Target, DUF386 domain-containing protein from Oceanispirochaeta (the sequence may be one domain of it): MILDTMAQAARYEAIHPRFKAAFDFIRNTDLSAIEVGRYEIDGTDVFALVQSYPSKAIEEKVFEAHKNYIDIQYIIEGVEMMGYTLPEKLTVQTPYNPEKDCEFYDHAEMTECIVESGTYAIFFPEDPHKPGCTVSGKAASNVKKLVLKIKL
Starting nanobody, the first parent sequence: QVQLVESGGGLVQAGDSLRLSCAASGLTSNILSLGWFRQAPGREREFVASISTRTGRTYGTDSVKGRFAISRDNAKNTMYLQMNSLKPEDTAVYYCAADNGKGDGNEYDYWGQGTQVTVSS
Everything said here about structure and binding is computed, not measured at the bench.

Q: Counting residues in order along each chain, binder position 30 lies in CDR1. How does the N30R variant compare with the parent sequence?

A: It comes out behind in the prediction, by a plain margin, so N30 stays. In the parent sequence, N30 makes no steady contact with the target. R30 reaches the target's Q93 and T94 but only grazes them. Meanwhile, the binder's G101 loses its backbone H-bond to the target's K61, and the binder's D104 loses its packing on Q73 and its H-bond to H129. A likely reading is that so light a touch from a long, charged side chain does not pay for those losses, though the contacts do not show why they occur.

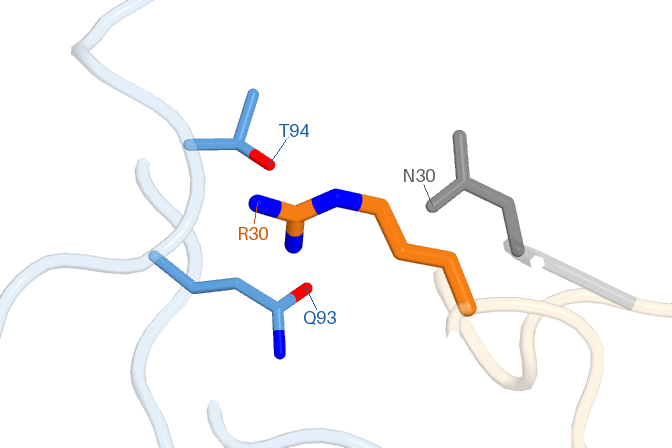
Close-up of N30R, with the old side chain in gray, the new one in orange and the target's Q93 and T94 in blue. Here and below, any dashes link polar atoms that lie close in one sampled model; only those that persist from model to model count as bonds in the text.

Q: Position 102 of the binder is in CDR3. What does the K102R variant do, exchanging one positively charged side chain for another?

A: The swap is computed to be unfavorable, again by a plain margin, and K102 is kept. K102 packs on the target's V62 and F104 and makes an H-bond to T94. R102 keeps the H-bond and the packing on F104, and adds packing on T94, but it no longer packs on V62. Elsewhere, the binder's Y59 gains contacts with K56 and A57, while T55, G105 and N106 each lose an H-bond to the target. Arginine has the same charge but a bulkier end, which probably fits this spot less neatly than lysine's slim chain.

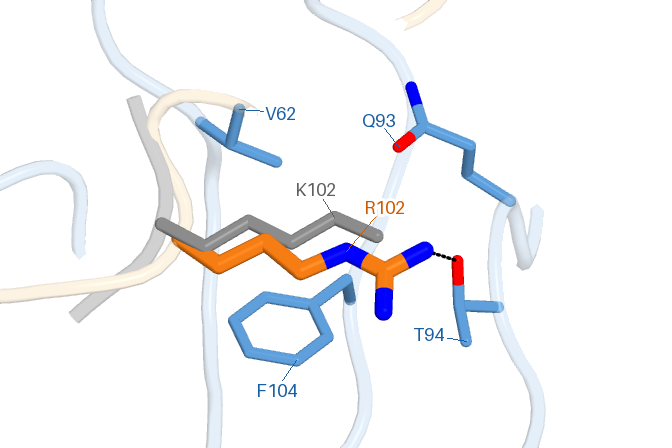
Close-up of K102R with the target's V62, Q93, T94 and F104.

Q: E107 is also in CDR3. What happens in the E107L variant, where a charged side chain gives way to a greasy one?

A: This swap is expected to hurt, and badly; the parent sequence stands. E107 only brushes the target's Q51, so there is little contact to lose. With L107, the model no longer settles on a binding pose it can trust, and no new contacts can be read from it. Leucine gives up both charge and polarity, which may matter to the loop itself, but the contacts at this position do not explain so large a drop.

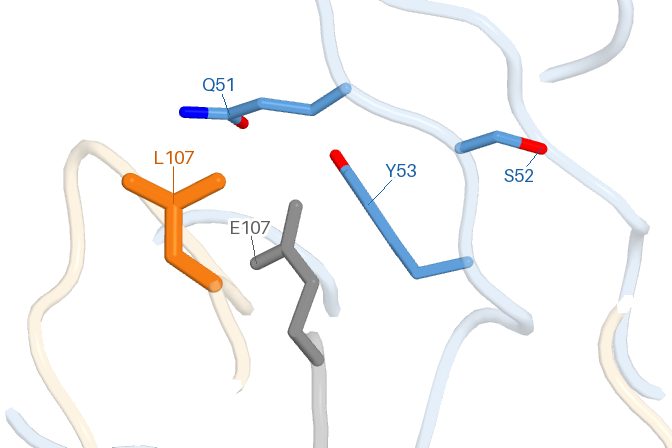
Close-up of E107L with the target's Q51, S52 and Y53.

Q: CDR3 carries a glycine at position 105. How does the G105R variant fare?

A: It falls far behind in the prediction, and G105 remains. The glycine's backbone makes H-bonds to the target's Q51 and K61, contacts that need no side chain at all. Once arginine is there, no dependable pose emerges. The probable problem is size: a long side chain has been put where the parent sequence has none.

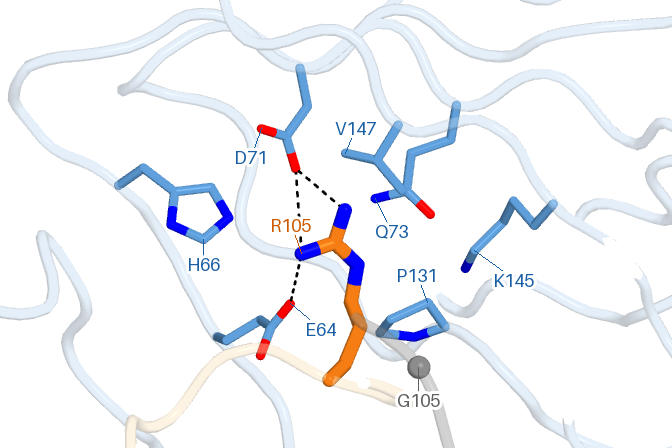
Close-up of G105R with the target's E64, H66, D71, Q73, P131, K145 and V147.

Q: Position 104, next door in CDR3, holds an aspartate. What does reversing its charge do in the D104R variant?

A: The variant is computed to be unfavorable by a plain margin, so D104 stays for now. D104 has mixed surroundings. It forms a salt bridge with the target's K149, H-bonds to Q73 and H129, packing on Q73 and a backbone H-bond to K145, yet it also sits near the target's E64 and D71, which share its negative charge. R104 loses all the favorable contacts and ends up near K149, positive beside positive. The whole pose shifts too: the binder's K102 gains an H-bond to Q93, while S52, G101 and G103 each lose a contact. Repulsion from K149 is a reasonable explanation for at least part of the loss.

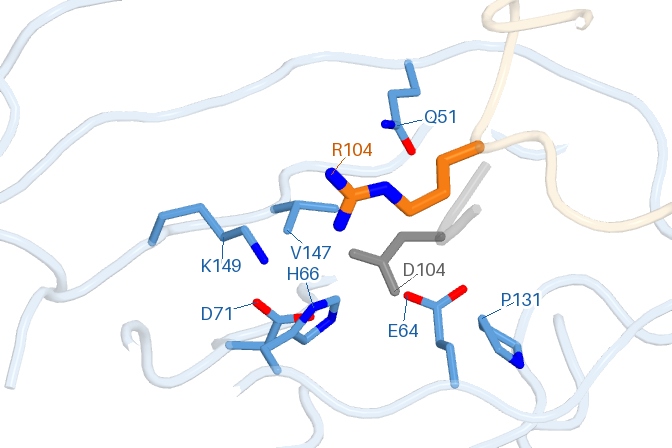
Close-up of D104R with the target's Q51, E64, H66, D71, P131, V147 and K149.

Q: Binder residue N106 is in CDR3 as well. What follows from the N106D variant, which keeps the size but swaps a neutral amide for a negative charge?

A: The swap is expected to hurt by a wide margin, and N106 is retained. The asparagine is one of the busiest residues in the interface: its side chain makes H-bonds to K61 and to the backbone of P54 and G132, and it packs on Y53, K56 and K61, all on the target. With D106, the prediction offers no pose worth relying on. Two nearby lysines might seem to welcome a negative charge, but the neutral amide is probably what serves this mixed set of partners.

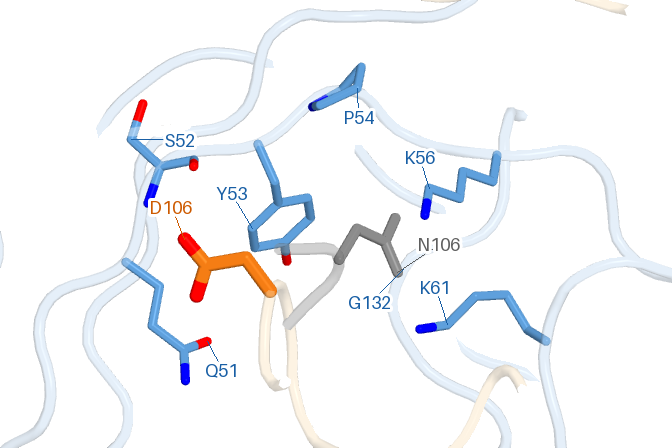
Close-up of N106D with the target's Q51, S52, Y53, P54, K56, K61 and G132.

Q: Back at position 102, what does the K102Q variant do, with a side chain that is polar but uncharged?

A: It comes out far behind in the prediction, a much larger loss than K102R showed, and the lysine stays. The contacts at stake are the same: packing on the target's V62 and F104, and the H-bond to T94. Here the model finds no placement it can stand behind. Glutamine is shorter than lysine and has no charge, so reach, charge or both may be what is missed.

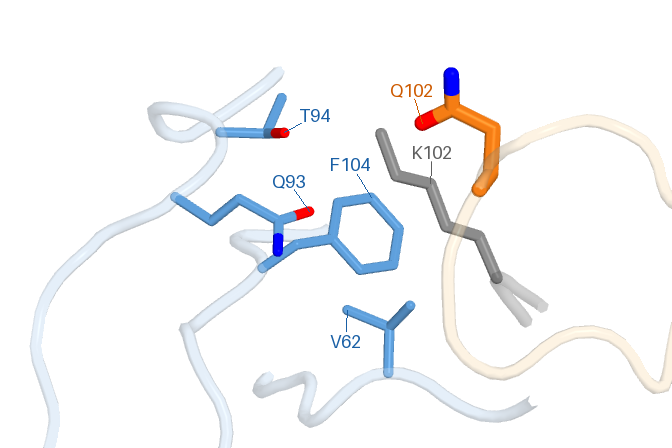
Close-up of K102Q, the variant laid onto the parent sequence's pose, with the target's V62, Q93, T94 and F104.

Q: G103 is another CDR3 glycine. How does the G103R variant do?

A: Computed binding is strongly unfavorable, and the glycine is kept. Through its backbone, G103 makes H-bonds to the target's K61 and E64. The arginine variant has no pose the model holds with confidence, even though a positive charge near E64 might look attractive on paper. The bulk of the new side chain, close to backbone contacts, is the likelier influence.

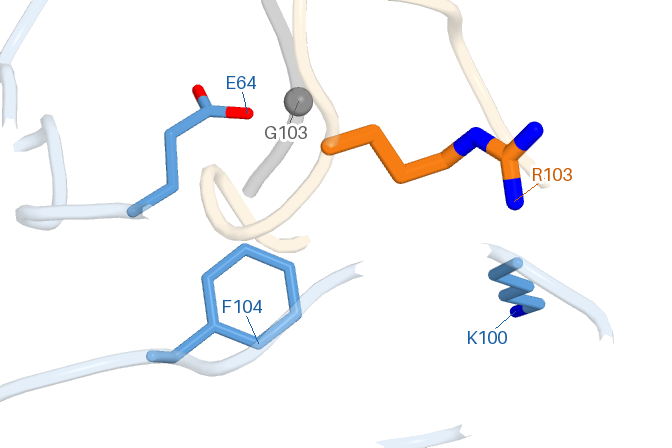
Close-up of G103R with the target's E64, K100 and F104.

Q: What if position 105 receives a large aromatic side chain instead, in the G105W variant?

A: This too is expected to hurt greatly, and G105 stays in the parent sequence. The backbone H-bonds to the target's Q51 and K61 are again what is at risk, and again the pose cannot be trusted. Tryptophan is bulky but uncharged, so its failure alongside arginine's points to size rather than charge as the likely trouble.

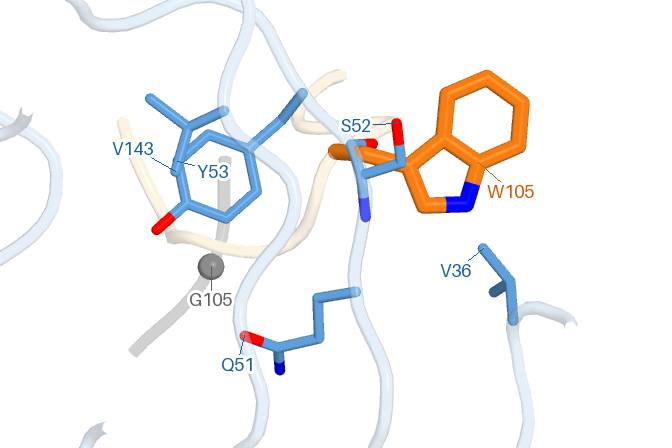
Close-up of G105W, the variant laid onto the parent sequence's pose, with the target's V36, Q51, S52, Y53 and V143.

Q: G101 sits near the start of the same run of CDR3 contacts. What is the effect of the G101D variant?

A: The prediction puts it far behind, and G101 is carried on. The glycine's backbone makes H-bonds with the target's K61 and with the backbone of V62. With aspartate in place, the binder loses any reliable position on the target. Adding a charged side chain probably disturbs this close backbone pairing, though a single swap cannot separate the effect of bulk from that of charge.

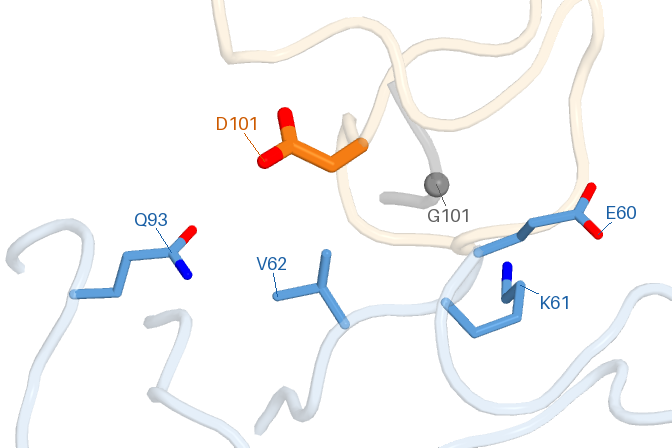
Close-up of G101D, the variant laid onto the parent sequence's pose, with the target's E60, K61, V62 and Q93.

Q: Turning to CDR1, what does the L32H variant do, replacing a greasy side chain with a polar ring?

A: A large loss is computed, so L32 remains. The leucine packs on the target's E60, presumably against the carbon part of that side chain. With H32, the modelled complex has no pose firm enough to interpret. Histidine is less greasy and may pack less well, but one modest contact does not account for a drop of this size.

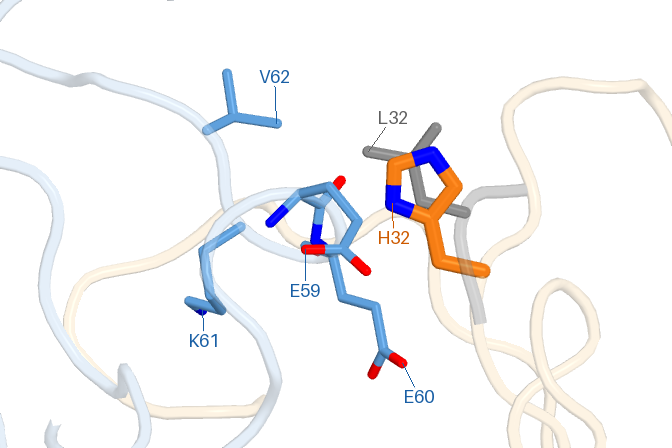
Close-up of L32H with the target's E59, E60, K61 and V62.

Q: Position 104 comes up again, this time with a small, neutral, polar side chain. How does the D104S variant compare?

A: It comes out ahead in the prediction by a plain margin, and S104 joins the parent sequence. The aspartate's salt bridge with the target's K149 goes, as do its contacts with Q73 and H129, and the backbone H-bonds from G105 to Q51 and K61 are lost as well. In return, the side chain of S104 makes an H-bond to the target's Q51, and its backbone makes H-bonds to Y53 and K145. Serine also brings no negative charge near E64 and D71, and no positive charge near K149, which may be why it suits this mixed patch better than either charged residue.

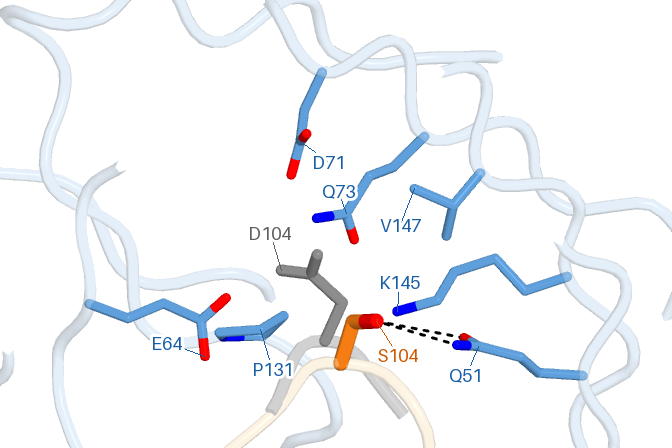
Close-up of D104S with the target's Q51, E64, D71, Q73, P131, K145 and V147.

Q: With S104 now in the parent sequence, what does the N106L variant do?

A: The swap is computed to be strongly unfavorable, and N106 stays. L106 holds no steady contact with the target, so the asparagine's H-bonds and packing all go. The pose moves as well. The binder's S33, R57 and Y59 pick up contacts with the target's K56 and E60, but T55 loses its H-bond to E59, D99 its salt bridge with K56, and G101 its backbone pairing with V62. Leucine is close to asparagine in size but cannot make side-chain H-bonds, which fits the view that the amide matters here.

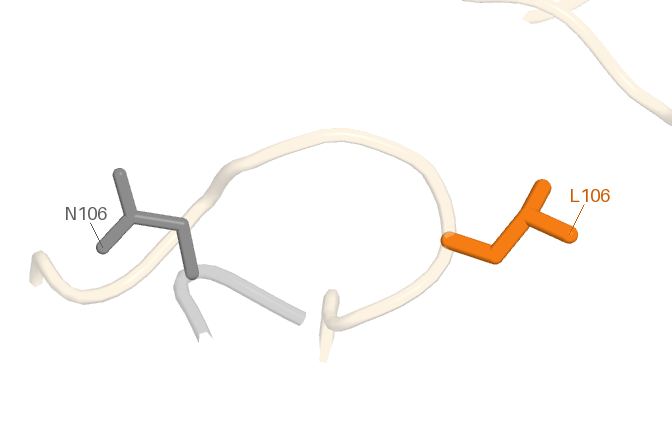
Close-up of N106L, the old binder laid onto the new pose, with no target residue close enough to be drawn.

Q: R54 is in CDR2. What happens in the R54H variant?

A: It is expected to hurt by a wide margin, so the arginine is kept. R54 lies only lightly against the target's E59, and H54 makes no lasting contact at all. Histidine is shorter and usually carries little positive charge, so it may be a weaker partner for a glutamate. Even so, losing so slight a contact hardly explains the size of the result.

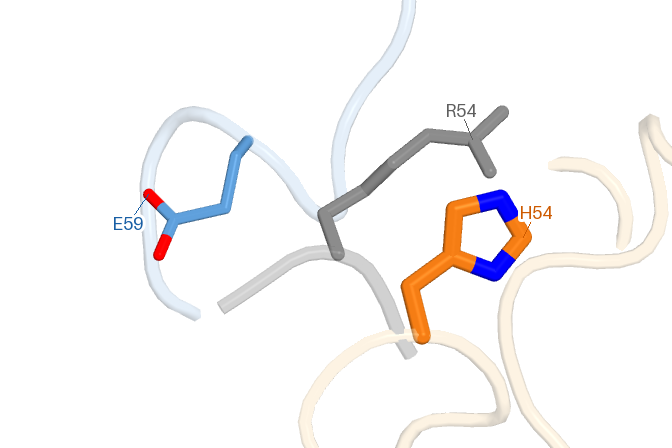
Close-up of R54H with the target's E59.

Q: Position 105 has so far been tried with a positive and an aromatic side chain. What does a negative one do in the G105E variant?

A: It too falls far behind in the prediction, and the glycine stays. In the current parent sequence, G105 merely skims the target's Q51 and Y53, having lost its earlier H-bonds. Even so, glutamate leaves the model without a credible pose. Positive, aromatic and negative side chains all do badly here, so lack of room remains the simplest inference.

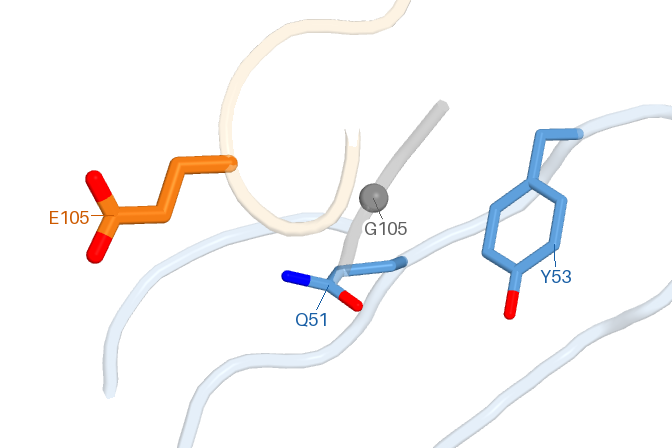
Close-up of G105E, the variant laid onto the parent sequence's pose, with the target's Q51 and Y53.

Q: N30R was first tried beside D104. How does the same swap do now that position 104 is serine?

A: This time it is computed to be favorable by a plain margin, and R30 enters the parent sequence. N30 still has no steady contact to give up, while R30 now packs on the target's Q93. The binder's R57 also gains packing on A57, and no contact is lost elsewhere. A long side chain probably helps by reaching a surface that asparagine does not. Why the outcome depends on position 104 is not clear from the contacts.

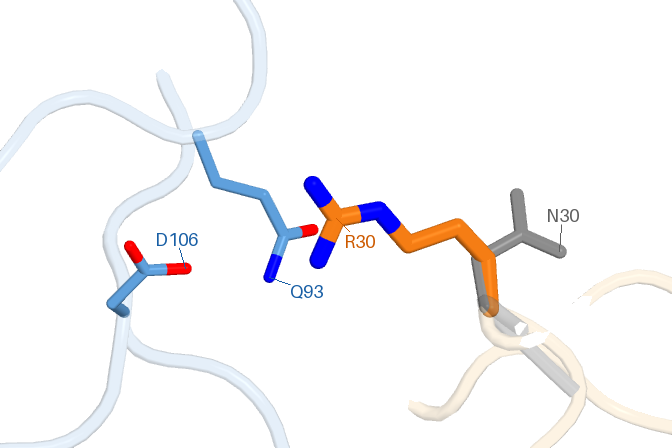
Close-up of N30R in the S104 background, with the target's Q93 and D106.

The best design overall is this last parent sequence, which carries D104S and N30R and is predicted to be far better than the starting nanobody: QVQLVESGGGLVQAGDSLRLSCAASGLTSRILSLGWFRQAPGREREFVASISTRTGRTYGTDSVKGRFAISRDNAKNTMYLQMNSLKPEDTAVYYCAADNGKGSGNEYDYWGQGTQVTVSS

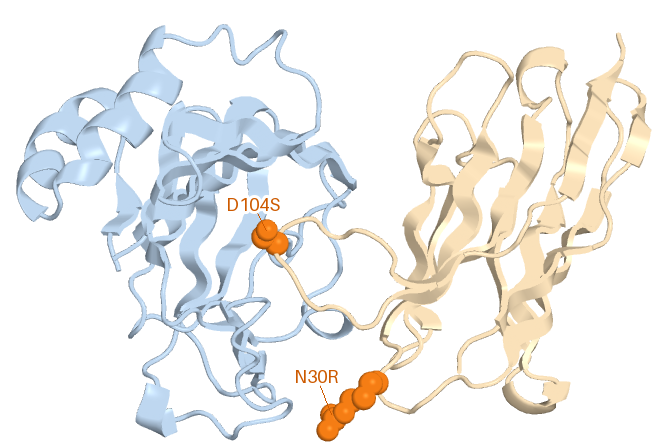
The whole final complex, with the target in pale blue, the binder in pale orange and the side chains that differ from the start as orange spheres.

Q: What, then, does this target want from a binder?

A: The predictions favor a CDR3 that approaches closely through its backbone. Positions 101, 103 and 105 are best left as glycine: every side chain tried there is expected to hurt badly, although 101 and 103 were each tested only once. Between them, position 102 favors lysine, whose chain packs on the target's V62 and F104 and whose H-bond reaches T94; arginine is a milder loss than glutamine. Position 104 favors small, neutral and polar serine, since the target presents both negative and positive residues nearby. Position 106 favors asparagine's amide, and neither a charged nor a greasy side chain of similar size replaces it.

Around this core, the predictions favor arginine at 30, but only with serine at 104, as the same swap is unfavorable beside aspartate. They also favor keeping L32, R54 and E107 over the single replacement tried at each, for reasons the contacts only partly explain. Other residues appear to contribute without having been varied: S33 and T55 make H-bonds to the target's E60 and E59, D99 forms a salt bridge with K56, and Y108 packs on K56. What to avoid, on this evidence, is bulk at the CDR3 glycines, a strong charge at 104, and the loss of the amide at 106.